Client: My target is an antibiotic biosynthesis monooxygenase from Actinomycetes: MFAVTRLRVPEDDVPAFTAAVDALLAALAARPGHRGGDVGRCVDDPALWALVTRWDGVGAYRRALSAAEVKIAGAPVWVHALDEPGVYDPI

The starting design is an 89-residue minibinder: SKLREFDFEKAKNLKEAIKLFQEAYREYLKASEEDDEDDEENLEEFAEFLANLVKKQKNPETKKKAKALIRQFFKDDPELYNKFKEALR

In silico complex, binder last:
Amino acid sequence: MFAVTRLRVPEDDVPAFTAAVDALLAALAARPGHRGGDVGRCVDDPALWALVTRWDGVGAYRRALSAAEVKIAGAPVWVHALDEPGVYDPI
Amino acid sequence: SKLREFDFEKAKNLKEAIKLFQEAYREYLKASEEDDEDDEENLEEFAEFLANLVKKQKNPETKKKAKALIRQFFKDDPELYNKFKEALR
């Protein structure tokens, strides 16, 4: 499965955001069932970003999100998150 | 619990609000590990802290961002999130 979190990040926050998302991706990569992750900036709207992670299953993803180190590292990222469903089963 | 001693006036911008949130979450985890019998009280105290963090923000954008953090942070904890929403009213 893969998870997508879209985020809207003001330009002034970008340096702090990119440092924070690097730390979050590292914390997630240490979790069981992690298969990869990437963060990207929208070409057509520079304030819009996407965080994409891949997992063995929804359970692995949910357990990773529950880990204290992930929750702490995620705080400076999640402040920018859009309120959208983000858990996807690949076809 | 040290959660009631937090000074929200130190959280004047988004960066300081995030830092205060992270410090409070560490105290919540510590309290929950040290005293399993008071888990409901610790949960309610943290929910009240989260509500106060939002209510005390003077900047509307910082308030909105704090709400986004709390929503994302507790997607997997509906009891805590519901307690937060009740305290926010």
């Amino acid at each position: 499965m893969f998870a997508v979190t879209r985020l809207r990040v003001p330009e002034d926050d970008v340096p702090a955001f990119t440092a924070a998302v690097d730390a979050l991706l590292a914390a997630l990569a240490a979790r069981p069932g992690h298969r990869g992750g990437d963060v990207g900036r929208c070409v057509d709207d520079p304030a819009l970003w996407a965080l994409v992670t891949r997992w063995d299953g929804v359970g692995a993803y949910r357990r990773a999100l529950s880990a204290a180190e992930v929750k702490i590292a995620g705080a400076p990222v999640w402040v920018h998150a859009l309120d959208e469903p983000g858990v996807y089963d690949p076809i | 619990s040290k959660l009631r001693e937090f000074d929200f006036e130190k959280a004047k911008n988004l960066k300081e609000a995030i830092k205060l949130f992270q410090e409070a979450y560490r105290e919540y985890l510590k309290a929950s590990e040290e005293d399993d019998e008071d888990d409901e009280e610790n949960l309610e105290e943290f929910a009240e802290f989260l509500a106060n963090l939002v209510k005390k923000q003077k900047n509307p954008e910082t308030k909105k961002k704090a709400k986004a953090l709390i929503r994302q942070f507790f997607k997997d904890d509906p009891e805590l999130y519901n307690k937060f929403k009740e305290a926010l009213r």

How does it sit?

Consultant: Binder helix 1 lies along the target's helical stretch from A68 to V79. Binder helix 3 meets target W78, V79 and A81, and its R71 forms a salt bridge with target D83. All structures and binding changes here are computed, not measured.

Client: Is F73H, in binder helix 3, a predicted improvement or regression?

Consultant: An improvement, so this mutant becomes the reference. Histidine keeps phenylalanine's packing and main-chain hydrogen bond with target K71, adds a bond to that residue's backbone, and touches target W78. A ring that can also hydrogen-bond seems to suit this spot.

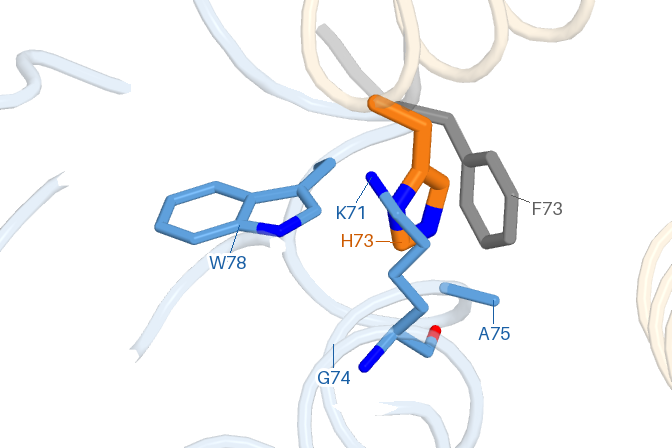
F73H beside target K71 and W78, with the old side chain gray, the new one orange and target residues blue. The close-ups each come from a single predicted structure, whose polar contacts are dashed; the text counts only contacts that most of the models share.

Client: If the reference acquires E79K, in helix 4, which way would binding move?

Consultant: Probably nowhere, so it is not kept. Neither charge touches the target steadily. Binder Q72 loses a hydrogen bond to the backbone of target L82, at no apparent cost.

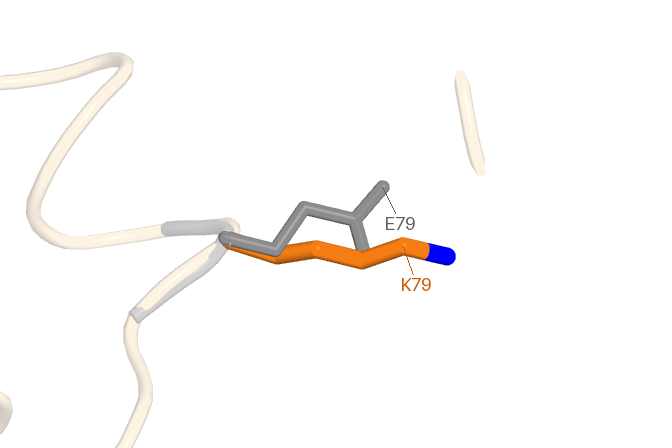
E79K, with no target residue close enough to draw.

Client: Describe the change in predicted affinity from A68L/H73N/K75G/D76N.

Consultant: It falls sharply. In helix 3, leucine at 68 leaves target V79 for A81 and D83, while binder R71 loses its bond to target A81, perhaps through crowding. Asparagine at 73 lacks histidine's extra bond and W78 contact. Loop positions 75 and 76 lose their faint touches on target E84 and R62. No single replacement can be blamed.

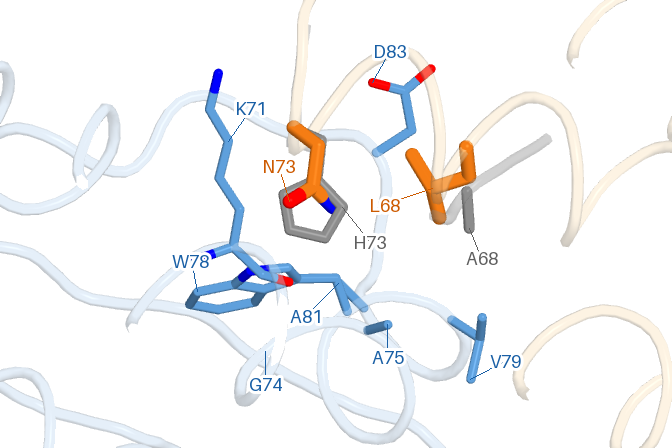
H73N and A68L near target K71, W78, V79, A81 and D83.

Client: Does I18V/L53F/H73F/A87K weaken or strengthen the association?

Consultant: It is predicted to weaken it. Restoring phenylalanine gives up histidine's added bond, which plausibly contributes. Valine at 18 still meets target A75, P76 and V79, but other helix 1 contacts with target A68 and A75 vanish. Positions 53 and 87, in helices 2 and 4, stay off the interface.

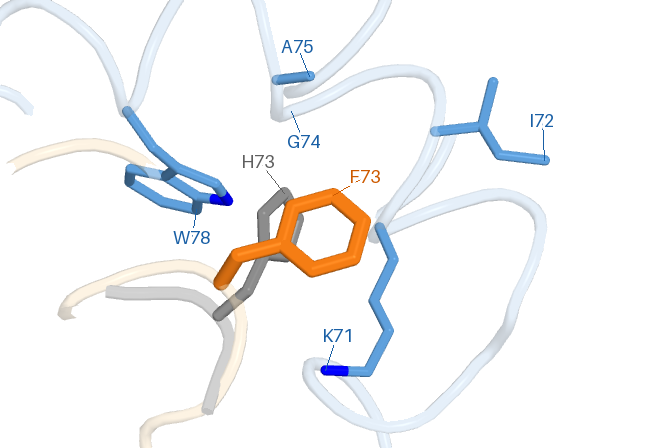
H73F beside target K71, A75 and W78.

Client: Is Y25R/L69H/F74L/D76L expected to keep, gain or lose binding?

Consultant: Likely to lose a great deal, and no reliable pose emerges. Binder Y25, in helix 1, rests against target A68, K71 and I72 in the reference, and L69, in helix 3, against target A75 and V79. Charged or polar groups probably suit those largely nonpolar patches poorly, though the leucines may contribute too.

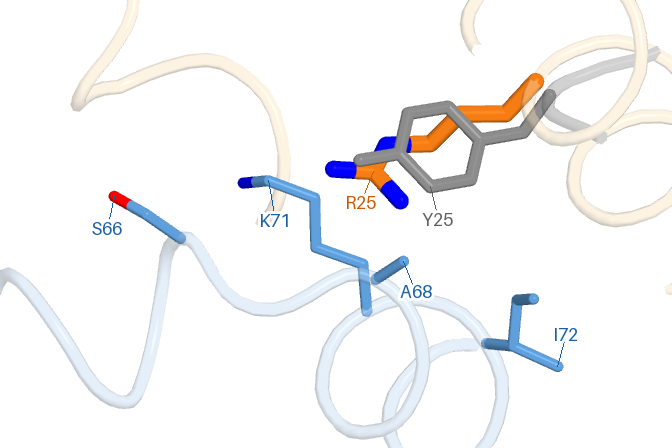
Y25R laid onto the reference pose, near target A68, K71 and I72.

Client: Is Y25E predicted to be the better binder?

Consultant: No, predicted far worse. Glutamate hydrogen-bonds to target S66 and pairs with target K71, but the binder sits differently and tyrosine's packing is gone. A salt bridge apparently cannot substitute for the ring's broad surface.

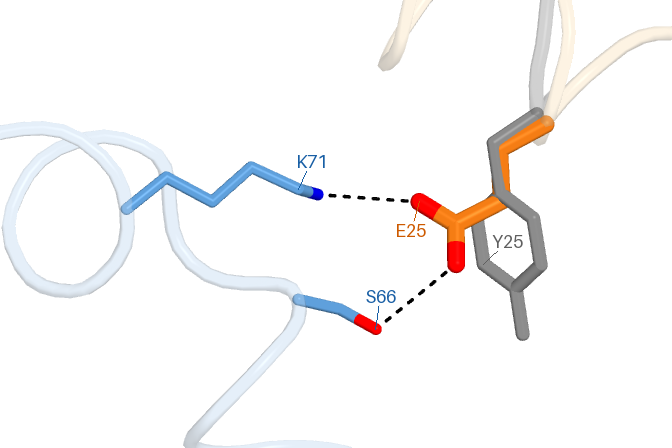
Y25E near target S66 and K71, with the old binder laid onto the new pose.

Client: Is I18V alone, in helix 1, an improvement or a regression?

Consultant: A predicted regression. Isoleucine spans target A75, P76 and V79, whereas valine, one carbon smaller, here misses V79. Valine also appears in the weaker mutant where that contact survives, so filling the patch may matter beyond merely touching it.

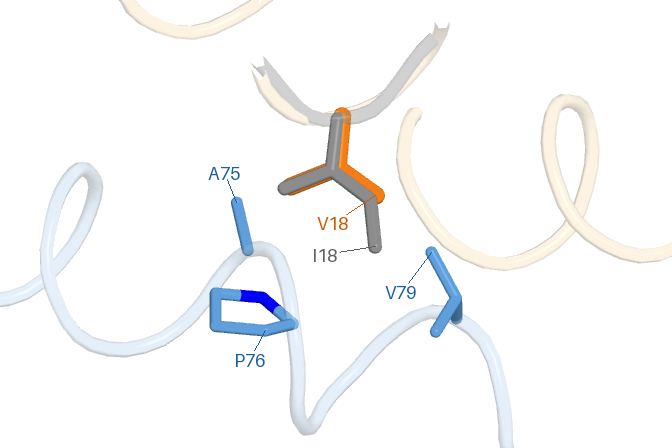
I18V against target A75, P76 and V79.

Client: Suppose the reference acquires R26Y, also in helix 1. Where would binding go?

Consultant: Steeply downward, most likely. Arginine leans on target I72, and with tyrosine the complex cannot be placed with confidence. A rigid ring may not fit where a flexible chain does, but there are no new contacts to check that against.

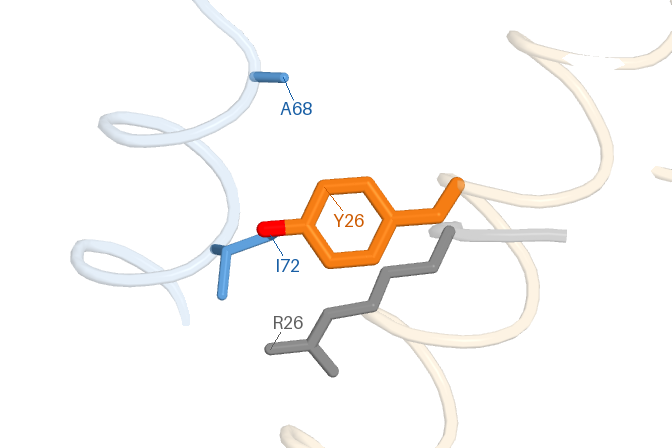
R26Y laid onto the reference pose, near target A68 and I72.

Client: What happens to predicted affinity with Q72M/K75L?

Consultant: It rises, making this the new reference. Methionine in helix 3 keeps glutamine's packing on target W78 and A81 while surrendering its bond to target L82. Loop residue 75 trades a glancing contact with target E84 for packing on target L65. Binder L69 now reaches W78, though H73 loses that contact and its extra bond. Better nonpolar coverage probably explains the gain, with credit going to the pair.

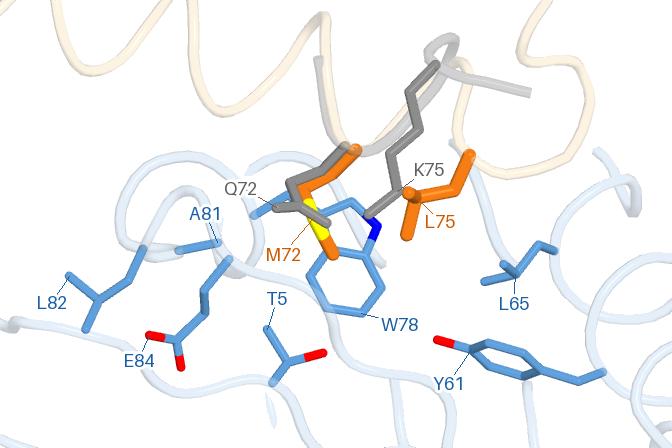
Q72M and K75L near target L65, W78 and A81.

Client: Does L69K/L75E strengthen or weaken the association?

Consultant: It weakens it greatly in the prediction, leaving no dependable pose. Binder L69 covers target A75, W78 and V79 in the reference, and L75 covers target L65. Both become charged, and burying a charge against such surfaces is usually costly.

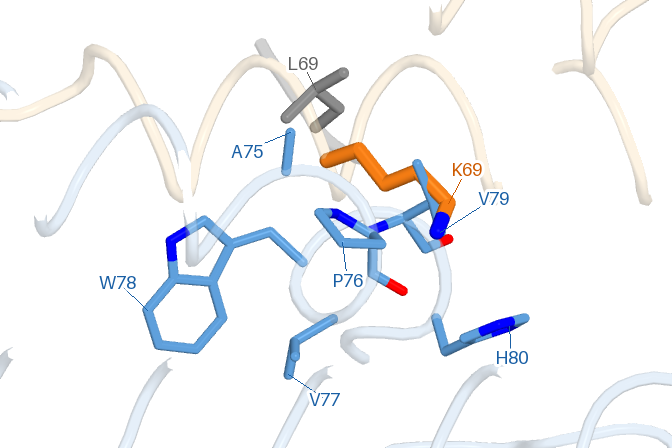
L69K laid onto the reference pose, near target A75, W78 and V79.

Client: Should I expect L14M/Y25P/R71Q/M72Q to keep, gain or lose binding?

Consultant: Expect a heavy loss, with no trustworthy pose. Proline removes the ring at 25 and tends to disrupt helices, and glutamine at 71 cannot form the salt bridge with target D83. The residues touching target V79 from helix 1 and W78 from helix 3 also change, so the causes are entangled.

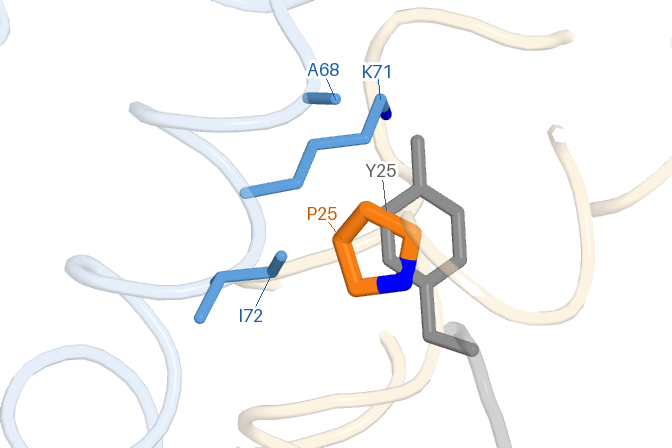
Y25P laid onto the reference pose, near target A68, K71 and I72.

Client: Is L53F/N59D/A68N/H73F predicted to bind better?

Consultant: No, predicted much worse. Asparagine at 68 swaps packing on target V79 for a bond to the backbone of target A81. Phenylalanine matches histidine's contacts, and neither 53 nor loop residue 59 meets the target. Binder F21, L69 and D76 lose contacts with target A75, W78 and S66, respectively, but that hardly explains so large a drop.

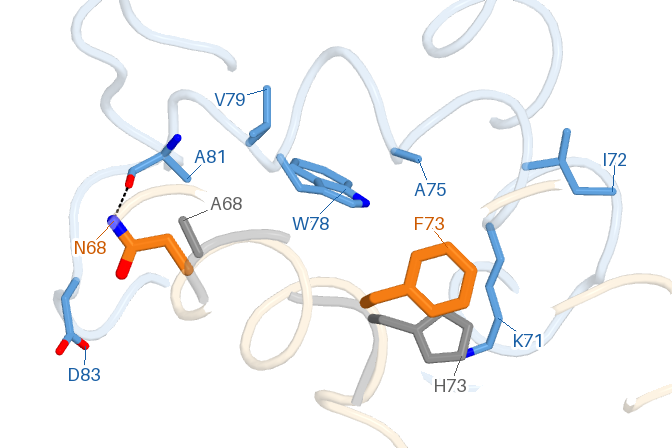
A68N and H73F near target K71, V79 and A81.

Client: Is Y25N/L69M/M72L/L75V an improvement or a regression?

Consultant: A large predicted regression, without a credible pose. Three replacements stay nonpolar but reshape the surface facing target L65, W78 and V79. Small, polar asparagine at 25 is my main suspect, given Y25E, though it is not isolated.

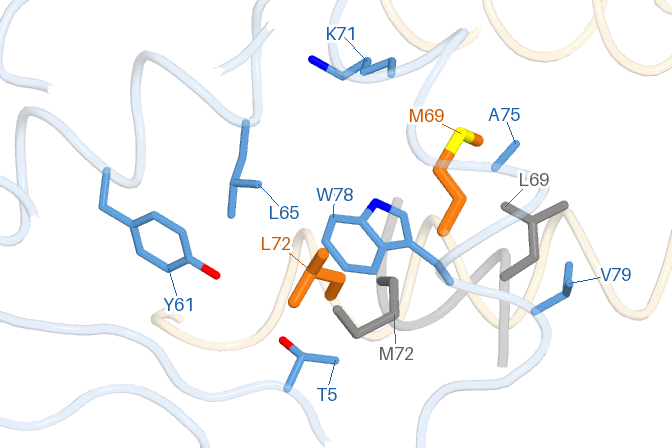
M72L and L69M laid onto the reference pose, near target L65, W78 and V79.

Client: If the reference takes on Y25W/L69W/R71K/H73E, which way would binding move?

Consultant: Far downward, most likely. Tryptophan at 25 keeps tyrosine's partners, but at 69 it loses target A75. Lysine at 71 retains the salt bridge with target D83 without arginine's bonds to the backbone of target A81 and L82. Glutamate at 73 gains contacts with target A75 and W78, while binder K65 and A68 leave target V79. Extra bulk may be unseating helix 3.

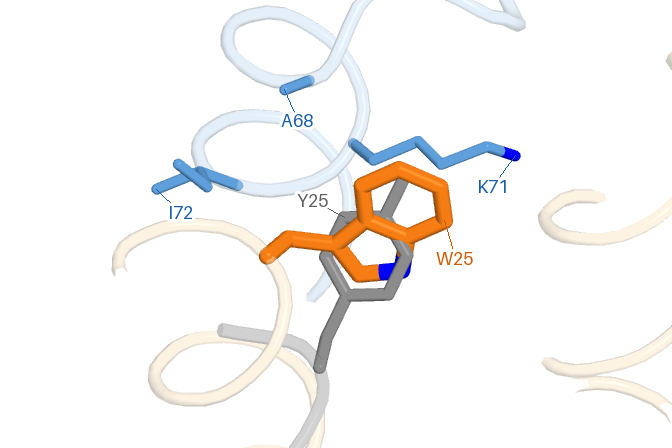
Y25W against target A68, K71 and I72.

Client: Describe the predicted affinity change for A47L/E61D/A68N/E79K.

Consultant: It rises, and this mutant becomes the reference. Asparagine at 68 keeps alanine's packing on target V79 and hydrogen-bonds to the backbone of both V79 and A81, although binder K65 loses its bond to target H80. The other replacements, in helices 2, 3 and 4, make no steady contact. The amide is a tempting explanation, but it also appears in a much poorer mutant, making only the A81 bond, so context seems to matter.

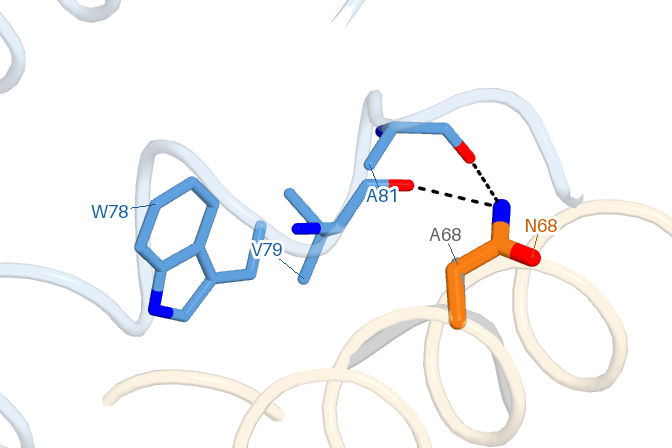
A68N beside target W78, V79 and A81.

Client: Does D39P, in helix 2, weaken or strengthen the association?

Consultant: Neither, by prediction, so the reference stands. Both aspartate and proline stay clear of the target.

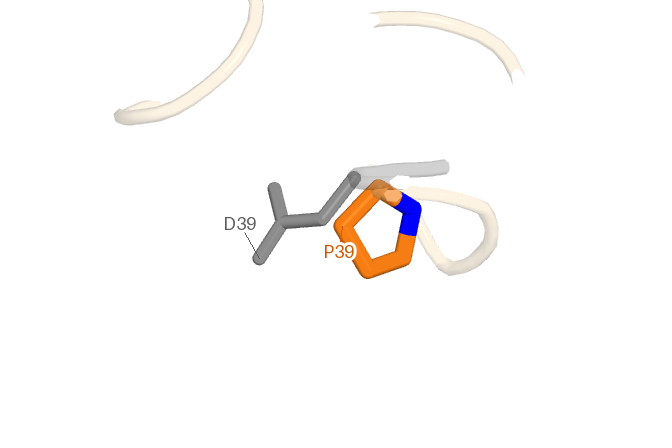
D39P, with no target residue near enough to show.

Client: Which design is best overall?

Consultant: The one carrying A47L/E61D/A68N/Q72M/F73H/K75L/E79K. It has a confidently modelled interface and is predicted to bind far better than the start: SKLREFDFEKAKNLKEAIKLFQEAYREYLKASEEDDEDDEENLEEFLEFLANLVKKQKNPDTKKKAKNLIRMHFLDDPKLYNKFKEALR

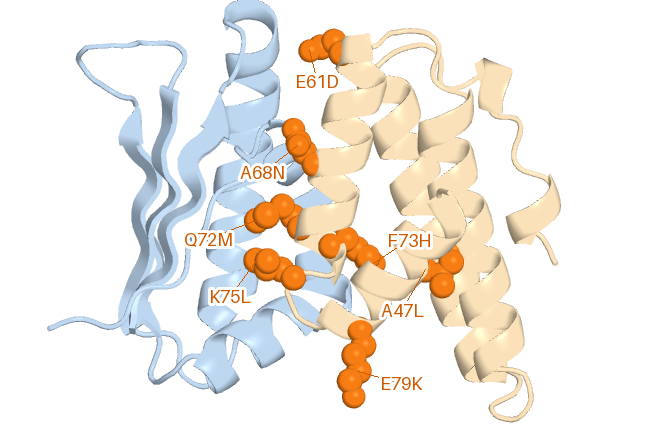
The final complex, with the target pale blue, the binder pale orange and side chains differing from the start as orange spheres.

Client: What does this target want from a binder?

Consultant: The predictions favor close nonpolar packing over target I72, A75, P76, W78 and V79. In binder helix 1, that means isoleucine at 18, tyrosine at 25 and arginine's flexible chain at 26, each of which suffers when replaced alone. Mutants with several replacements suggest keeping leucine at 69, with methionine at 72 and leucine at 75 extending coverage toward target L65.

Around that patch, they favor histidine at binder 73 beside target K71, arginine at binder 71 for target D83 and the nearby backbone, and, more tentatively, asparagine at binder 68. They argue against shrinking 18, removing the ring at 25, putting a ring at 26, or placing charge on the nonpolar patch with replacements like L69K/L75E. Lone changes away from the interface, at binder 39 and 79, offer no predicted gain.